Sequence changes in a nanobody against a Photorhabdus stress responsive A/B barrel domain protein

A tryptophan on a beta strand marks the binding site of this Photorhabdus stress responsive A/B barrel domain protein, and nearby helices form much of the rest. All structures and binding outcomes here are computed predictions, not measurements.

Target sequence: MIRHILLLKFAPEIQEQQLTTIRDTAISMPHQIKGISSVVEWGGNVSSENKNKGFTHAITMTFDDQKAISNYLSHPAHDKLKDLLTDSVDDIIVFDYEV

Starting nanobody: EVQLLESGGGEVQPGGSLRLSCAASGFTIANSFISWYRQAPGKQREWVSTIIPGGVTFYAESVKGRFTISRDNAKNTLYLQMSSLRAEDTAVYYCARFGIKTEGNVVRPTEMVWGQGTLVTVKP

The predicted pose of the binder on its target:
Amino acid sequence: MIRHILLLKFAPEIQEQQLTTIRDTAISMPHQIKGISSVVEWGGNVSSENKNKGFTHAITMTFDDQKAISNYLSHPAHDKLKDLLTDSVDDIIVFDYEV
Amino acid sequence: EVQLLESGGGEVQPGGSLRLSCAASGFTIANSFISWYRQAPGKQREWVSTIIPGGVTFYAESVKGRFTISRDNAKNTLYLQMSSLRAEDTAVYYCARFGIKTEGNVVRPTEMVWGQGTLVTVKP
Repeated sequence: MIRHILLLKFAPEIQEQQLTTIRDTAISMPHQIKGISSVVEWGGNVSSENKNKGFTHAITMTFDDQKAISNYLSHPAHDKLKDLLTDSVDDIIVFDYEV
Repeated sequence: EVQLLESGGGEVQPGGSLRLSCAASGFTIANSFISWYRQAPGKQREWVSTIIPGGVTFYAESVKGRFTISRDNAKNTLYLQMSSLRAEDTAVYYCARFGIKTEGNVVRPTEMVWGQGTLVTVKP
């Protein structure tokens, strides 16, 4: 299995409705896209170490295999999430590892 | 108790239209993730369309441009307007719902609840 982590640094002017729409879009993806083997988690930073570098939220997914990630990256639901993020983030970190 | 009841299925000619309804009880449809799925004979159930809280909609590529998902919050009812129907759209159509739960700073989906389904038959 492959764990896929997005760390999000939002533009300062982001509105609550924009945040909620991005969260809800990501949470809905396992029902739209085959090969996501876990629920999608949306989490806010709770670290007190001041090392988050302006990244405030994480999205975490687990995929069955590399083929499932390839399907996800080309899926229309992923394109929708990408469009929403493009309007809303100053930066994004993507980190994948085998589990 | 959360319940979903689909209706509006029937027989239709190719190119025809149908509107499916999903009456919801035990929860508020406006605050939920609600989807249509379908299962053709001998095939796995496949996702068709979703509406999320806030009203954003998503469609499977096979139905985009032909199907429209909507909801009536006053009637607590989900709809699927189907047009330009094809033989491959023949299936039992289900509505299904989940919400979110928050545990500390983590948000996760709740368990899915399914309706009983309504049959759509598009004649060859």

Numbering is sequential along each chain, and residues are the nanobody's unless assigned to the target. Initially, CDR1, CDR2 and part of the framework face the helices, while CDR3 follows the strand bearing target Trp42. Each mutant is made from, and compared with, the best design so far, called the baseline.

The mutant combining phenylalanine 33 to leucine, valine 56 to asparagine and valine 106 to asparagine ranks below the baseline for predicted binding. In CDR1, Leu33 keeps target Asp24 and Ile27 but loses target Ser28. Asn56 stays peripheral, and Asn106 only grazes target Glu41, where valine packed. Reduced packing may explain the decline.

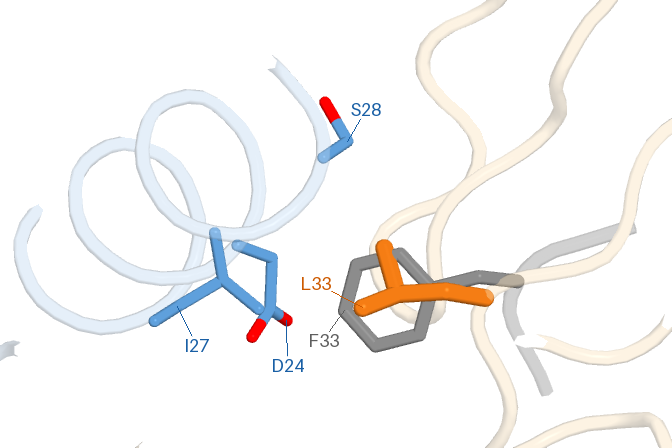
Phenylalanine 33 to leucine, with the old side chain gray, the new one orange and target Asp24, Ile27 and Ser28 blue. Dashes in these pictures mark polar contacts in a single prediction; the discussion ignores those that don't recur across predictions.

The set of asparagine 105 to threonine, valine 107 to tyrosine, arginine 108 to glutamate and proline 109 to leucine is predicted to outperform the baseline and is carried forward. CDR3 shifts along the strand: the backbone hydrogen bond of residue 105 moves from target Gly44 to Trp42, and that of residue 107 from target Trp42 to Val40. Tyr107 covers target Arg23, Ile27 and Trp42, as valine did, with a broader side chain. Leu109, which has the amide hydrogen that proline lacks, bonds to the backbone of target Ser38. Together these apparently outweigh the lost salt bridge between Arg108 and target Glu41.

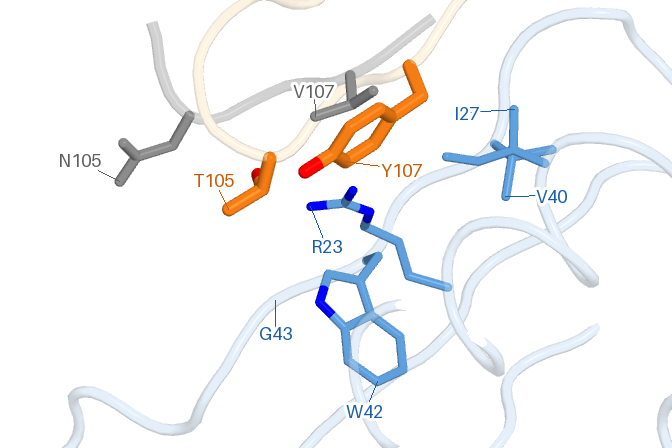
Valine 107 to tyrosine and asparagine 105 to threonine near target Arg23, Val40 and Trp42, with the old binder superposed on the new pose.

With phenylalanine 33 to histidine, threonine 50 to asparagine, phenylalanine 98 to serine and glutamate 108 to phenylalanine, binding is expected to weaken. His33 loses target Ser28, while Phe108 simply inherits the contact with target Val39. Asn50 and Ser98 hydrogen-bond to target Gln32 and His31, respectively, but no longer pack against them, which suggests that these bonds cannot replace buried surface.

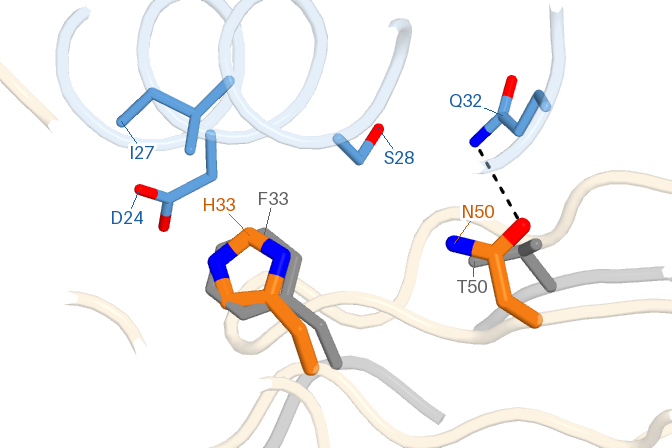
Phenylalanine 33 to histidine and threonine 50 to asparagine near target Asp24, Ser28 and Gln32.

Introducing isoleucine 52 to leucine, tyrosine 59 to tryptophan, isoleucine 100 to tryptophan and tyrosine 107 to alanine is a large setback for predicted binding. Ala107 retains target Ile27 but loses target Arg23, Trp42 and the Val40 backbone bond, a plausible main cause. Trp100 trades target Ile27 for Arg23, Leu52 adds target Thr25, and Trp59 remains marginal.

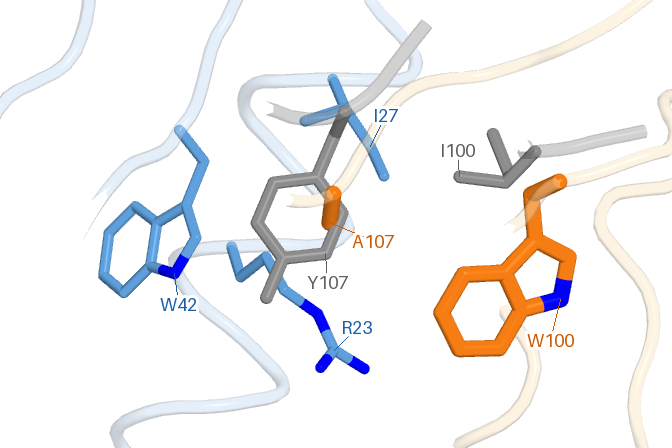
Tyrosine 107 to alanine and isoleucine 100 to tryptophan near target Arg23, Ile27 and Trp42, with the old binder superposed on the new pose.

The mutant with phenylalanine 33 to tyrosine, proline 53 to glutamine, tyrosine 59 to leucine and phenylalanine 98 to tyrosine performs far worse than the baseline in the model. Tyr33 gains hydrogen bonds to target Asp24, Tyr98 stays against target His31, and the others remain peripheral. The contacts do not explain the drop.

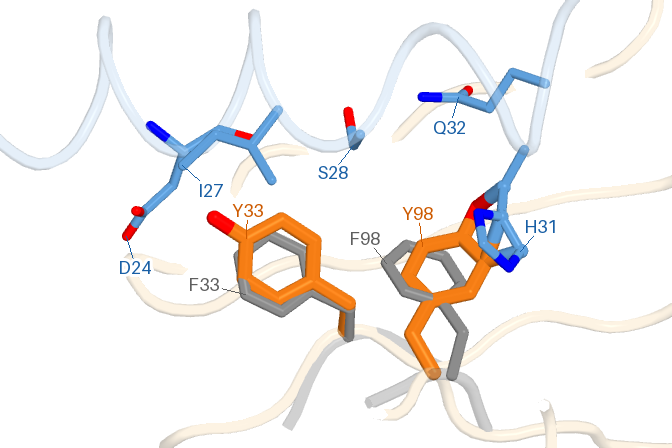
Phenylalanines 33 and 98 to tyrosine near target Asp24, Ser28 and His31.

Benchmarked against the baseline, the mutant with asparagine 31 to lysine, valine 56 to isoleucine and valine 106 to lysine ranks higher for predicted binding and replaces it. In CDR2, the larger Ile56 reaches target Thr21 and Leu84 as well as Lys80. Lys106 adds target Val39 and places a positive charge near target Glu41. Either could help, whereas Lys31 makes no lasting contact.

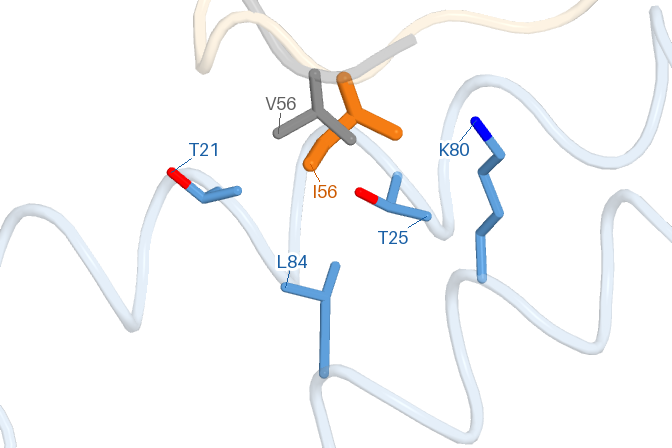
Valine 56 to isoleucine near target Thr21, Lys80 and Leu84.

The set of phenylalanine 33 to aspartate, glycine 54 to arginine and tyrosine 107 to leucine is predicted to underperform the baseline badly. No reliable binding geometry emerges, so the new contacts are unknown. Both removed rings lay against target Ile27, a nonpolar surface that aspartate probably suits poorly.

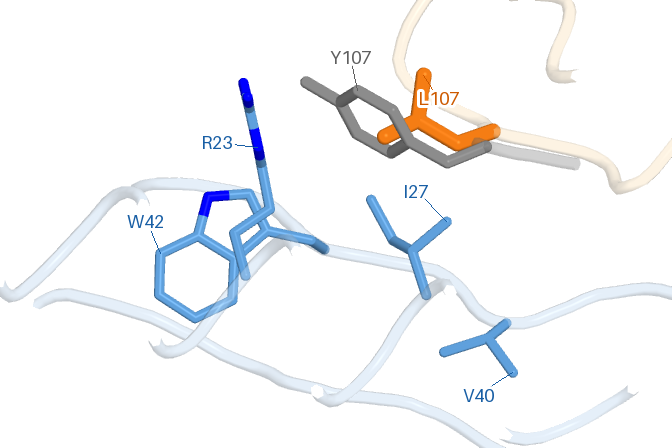
Tyrosine 107 to leucine with target Arg23, Ile27, Val40 and Trp42.

With threonine 50 to histidine, proline 53 to lysine, threonine 57 to tryptophan and tyrosine 107 to isoleucine, binding is expected to weaken sharply. Ile107 preserves the partners of tyrosine, Trp57 keeps its backbone bond to target Lys80, and His50 bonds to target Gln32, though Lys53 withdraws from target Asp24. Losing the ring at 107 may matter, but the contacts leave so large a decline unexplained.

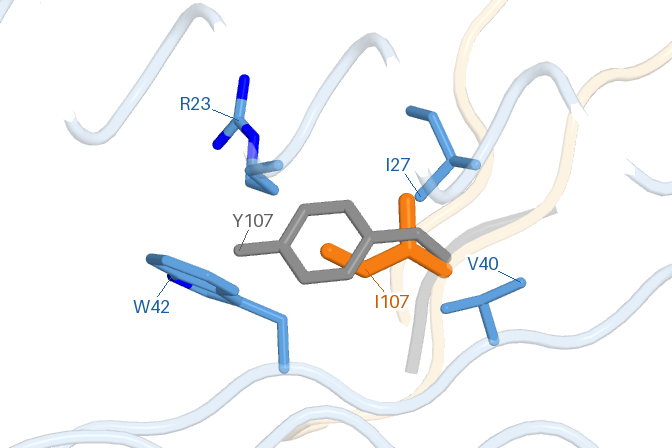
Tyrosine 107 to isoleucine near target Arg23, Ile27, Val40 and Trp42.

Introducing proline 53 to alanine, threonine 57 to serine and threonine 105 to aspartate is a large setback for predicted binding. The nanobody's placement becomes uncertain. Thr105 had paired with target Trp42, and aspartate there might be repelled by neighboring target Glu41. Removing Pro53, which met target Asp24, could also loosen CDR2.

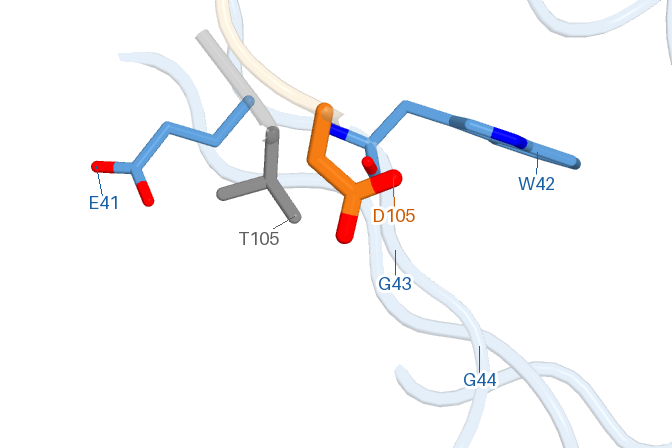
Threonine 105 to aspartate, superposed on the earlier pose, near target Glu41 and Trp42.

The mutant with threonine 57 to arginine, glutamate 108 to aspartate and leucine 109 to phenylalanine performs far worse than the baseline in the model. Arg57 loses the backbone bond to target Lys80, perhaps through charge repulsion. Asp108 keeps target Ser38 and Val39, and Phe109 spreads from target Ile27 onto Ser28, Pro30 and His31 without rescuing the mutant.

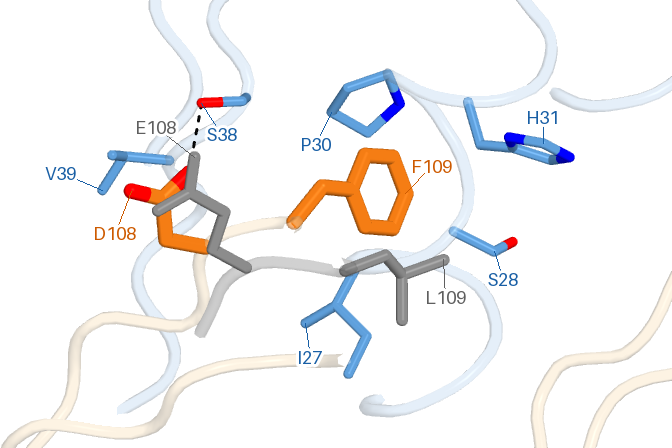
Leucine 109 to phenylalanine and glutamate 108 to aspartate near target Ile27, His31 and Ser38.

The mutant combining isoleucine 52 to leucine, glycine 54 to serine and glutamate 111 to isoleucine ranks above the baseline for predicted binding and is carried forward. Leu52 keeps target Asp24 and Thr25, and Ser54 takes over from Ile56 against target Thr21. Ile111 has no stable contact, but nearby Leu109 gains a backbone bond to target His31, and Ile100 meets target Ile27. The benefit may be partly indirect.

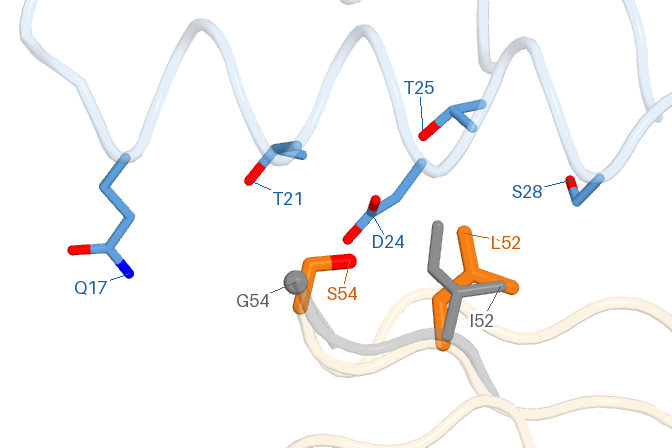
Isoleucine 52 to leucine and glycine 54 to serine near target Thr21, Asp24 and Thr25.

The set of phenylalanine 33 to threonine, serine 54 to aspartate, tyrosine 107 to aspartate and glutamate 108 to aspartate is predicted to fall far short of the baseline. The model settles on no dependable complex. Possible causes are the loss of both rings over target Ile27 and added negative charge near target Asp24 and Glu41.

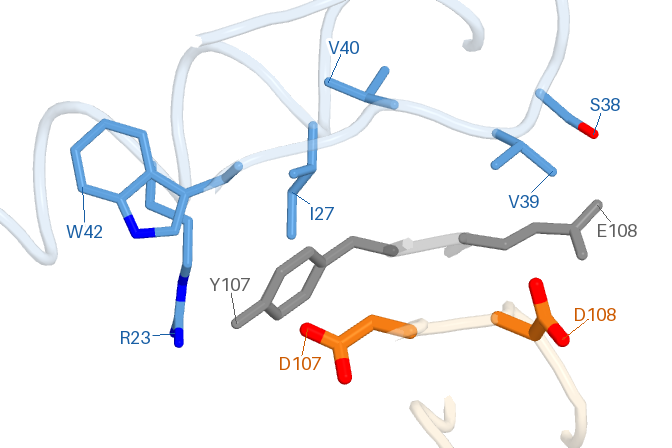
Tyrosine 107 and glutamate 108 to aspartate, superposed on the earlier pose, near target Ile27, Ser38 and Trp42.

With phenylalanine 33 to arginine, serine 54 to threonine and glutamate 108 to histidine, binding is expected to weaken greatly. Placement is again unresolved, despite the retained Tyr107. Arginine probably substitutes poorly for a ring against target Ile27, and histidine may disturb the hydrogen bond to target Ser38.

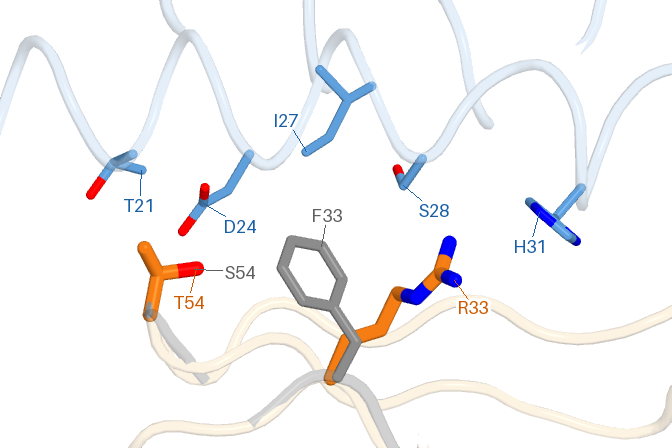
Phenylalanine 33 to arginine and serine 54 to threonine, superposed on the earlier pose, near target Thr21, Asp24 and Ile27.

Introducing serine 54 to leucine, isoleucine 56 to tryptophan and phenylalanine 98 to arginine is a severe setback for predicted binding. No trustworthy arrangement results. The bulkier CDR2 residues may crowd target Thr21 and Leu84, while arginine puts a charge where a ring met target His31.

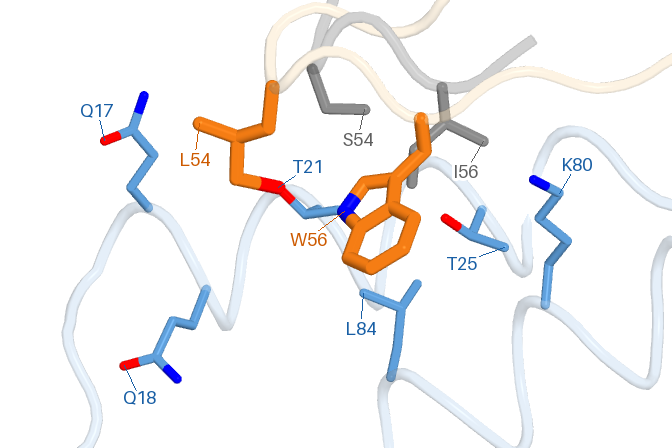
Isoleucine 56 to tryptophan and serine 54 to leucine with target Thr21, Lys80 and Leu84.

The mutant with isoleucine 56 to leucine, phenylalanine 58 to aspartate and phenylalanine 98 to histidine performs far worse than the baseline in the model. Phe58 spanned target Met29, Gln32, Ala77 and Lys80, and aspartate gives up the nonpolar methionine and alanine. Leu56 merely brushes target Leu84, whereas His98 retains target His31. Lost CDR2 packing is the likelier cause.

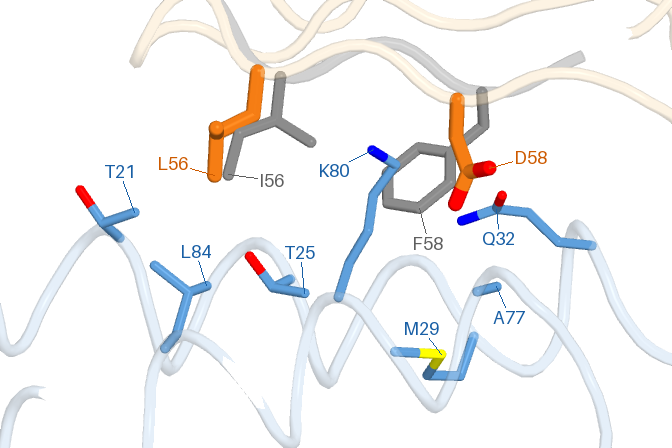
Phenylalanine 58 to aspartate and isoleucine 56 to leucine near target Met29, Ala77 and Leu84.

Benchmarked against the baseline, the mutant with leucine 52 to glycine, phenylalanine 58 to glycine and glutamate 108 to methionine ranks far lower for predicted binding. Its position cannot be established. The glycines presumably strip packing from the helices, and methionine lacks glutamate's hydrogen-bonding capacity beside target Ser38.

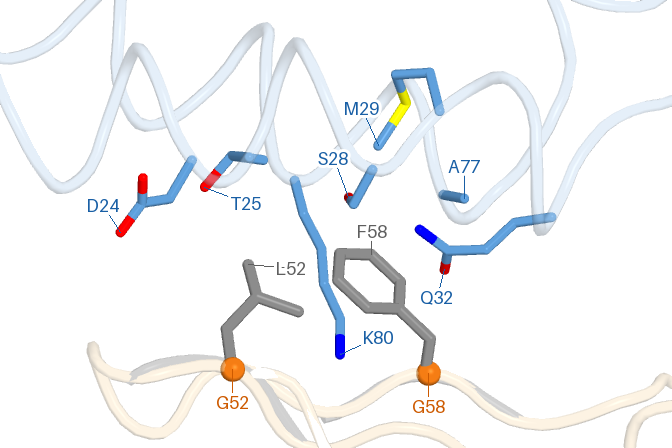
Phenylalanine 58 and leucine 52 to glycine, superposed on the earlier pose, near target Thr25, Met29 and Ala77.

The set of phenylalanine 98 to histidine, threonine 102 to glutamine, threonine 105 to proline and lysine 106 to arginine roughly matches the baseline in predicted binding and is not kept. His98 still meets target His31, Arg106 holds target Val39 and Glu41, and Gln102 has no steady partner. Pro105 loses packing but preserves the backbone bond to target Trp42, which may be the more important interaction.

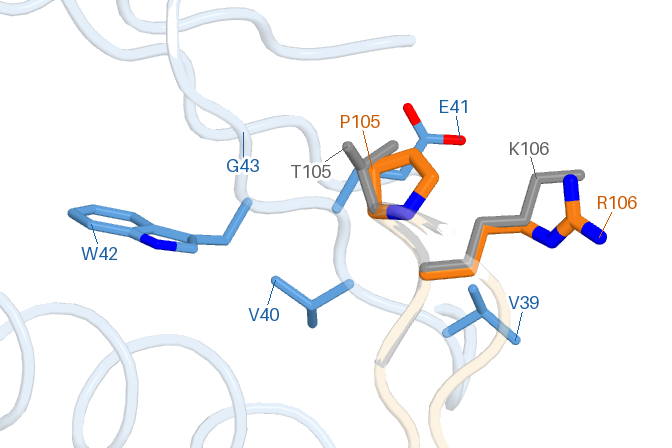
Threonine 105 to proline and lysine 106 to arginine near target Val39, Glu41 and Trp42.

With isoleucine 29 to leucine, lysine 106 to leucine and methionine 112 to aspartate, binding is expected to stay about the same, and the baseline stands. Residues 29 and 112 lack steady contacts before and after. Leu106 lies against target Val39 and Glu41 as lysine did, so the charge appears dispensable, although a new bond from Thr105 to target Glu41 may compensate.

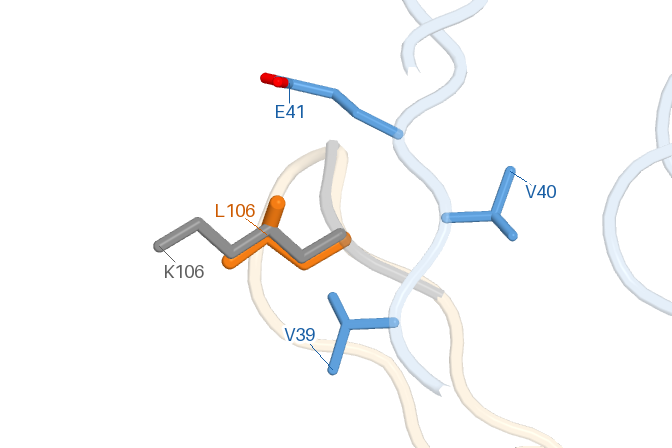
Lysine 106 to leucine near target Val39, Val40 and Glu41.

Introducing isoleucine 100 to valine, threonine 105 to valine and tyrosine 107 to phenylalanine is roughly neutral for predicted binding, and the baseline is retained. Val100 recedes from target Ile27, while Val105 stays paired with target Trp42. Phe107 reproduces the contacts of tyrosine, suggesting that the ring matters more than the hydroxyl.

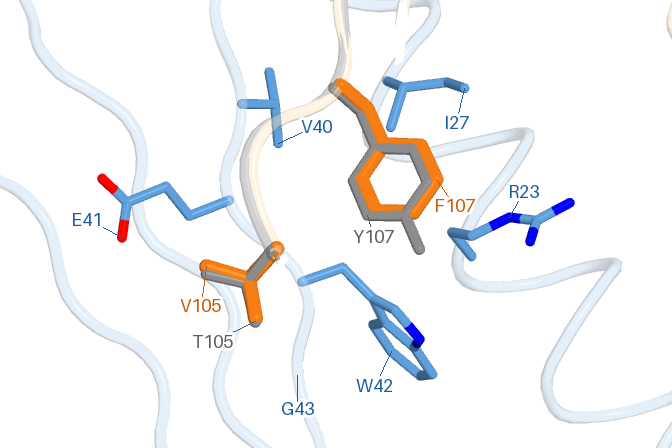
Tyrosine 107 to phenylalanine and threonine 105 to valine near target Arg23, Ile27 and Trp42.

The best design overall carries Lys31, Leu52, Ser54, Ile56, Thr105, Lys106, Tyr107, Glu108, Leu109 and Ile111, and is predicted to bind far better than the starting nanobody.

Final sequence: EVQLLESGGGEVQPGGSLRLSCAASGFTIAKSFISWYRQAPGKQREWVSTILPSGITFYAESVKGRFTISRDNAKNTLYLQMSSLRAEDTAVYYCARFGIKTEGTKYELTIMVWGQGTLVTVKP

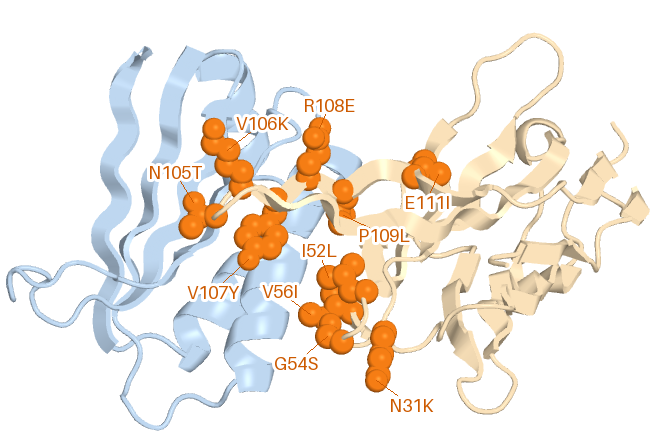
The final complex, with the target pale blue, the nanobody pale orange and side chains that differ from the start as orange spheres.

Because the changes came in groups, the preference at each position is an inference. The predictions favor a CDR3 whose backbone pairs with target Trp42 and Val40 through residues 105 and 107, with tyrosine or phenylalanine at 107 covering target Arg23, Ile27 and Trp42. Position 105 accepts threonine, valine or proline, and 106 accepts lysine, arginine or leucine. Glu108 and Leu109 extend the interface to target Ser38 and His31.

On the helices, the predictions favor Phe33 against target Asp24 and Ile27, Phe58 against target Met29 and Ala77, and phenylalanine or histidine at 98 beside target His31. They also favor medium aliphatic residues at 52 and 56, a small residue at 54, and Thr57 with its backbone bonded to target Lys80. They disfavor replacing Phe33, even with tyrosine, removing the rings at 58 or 107, crowding CDR2, and placing aspartate at 105 or on the nonpolar patches.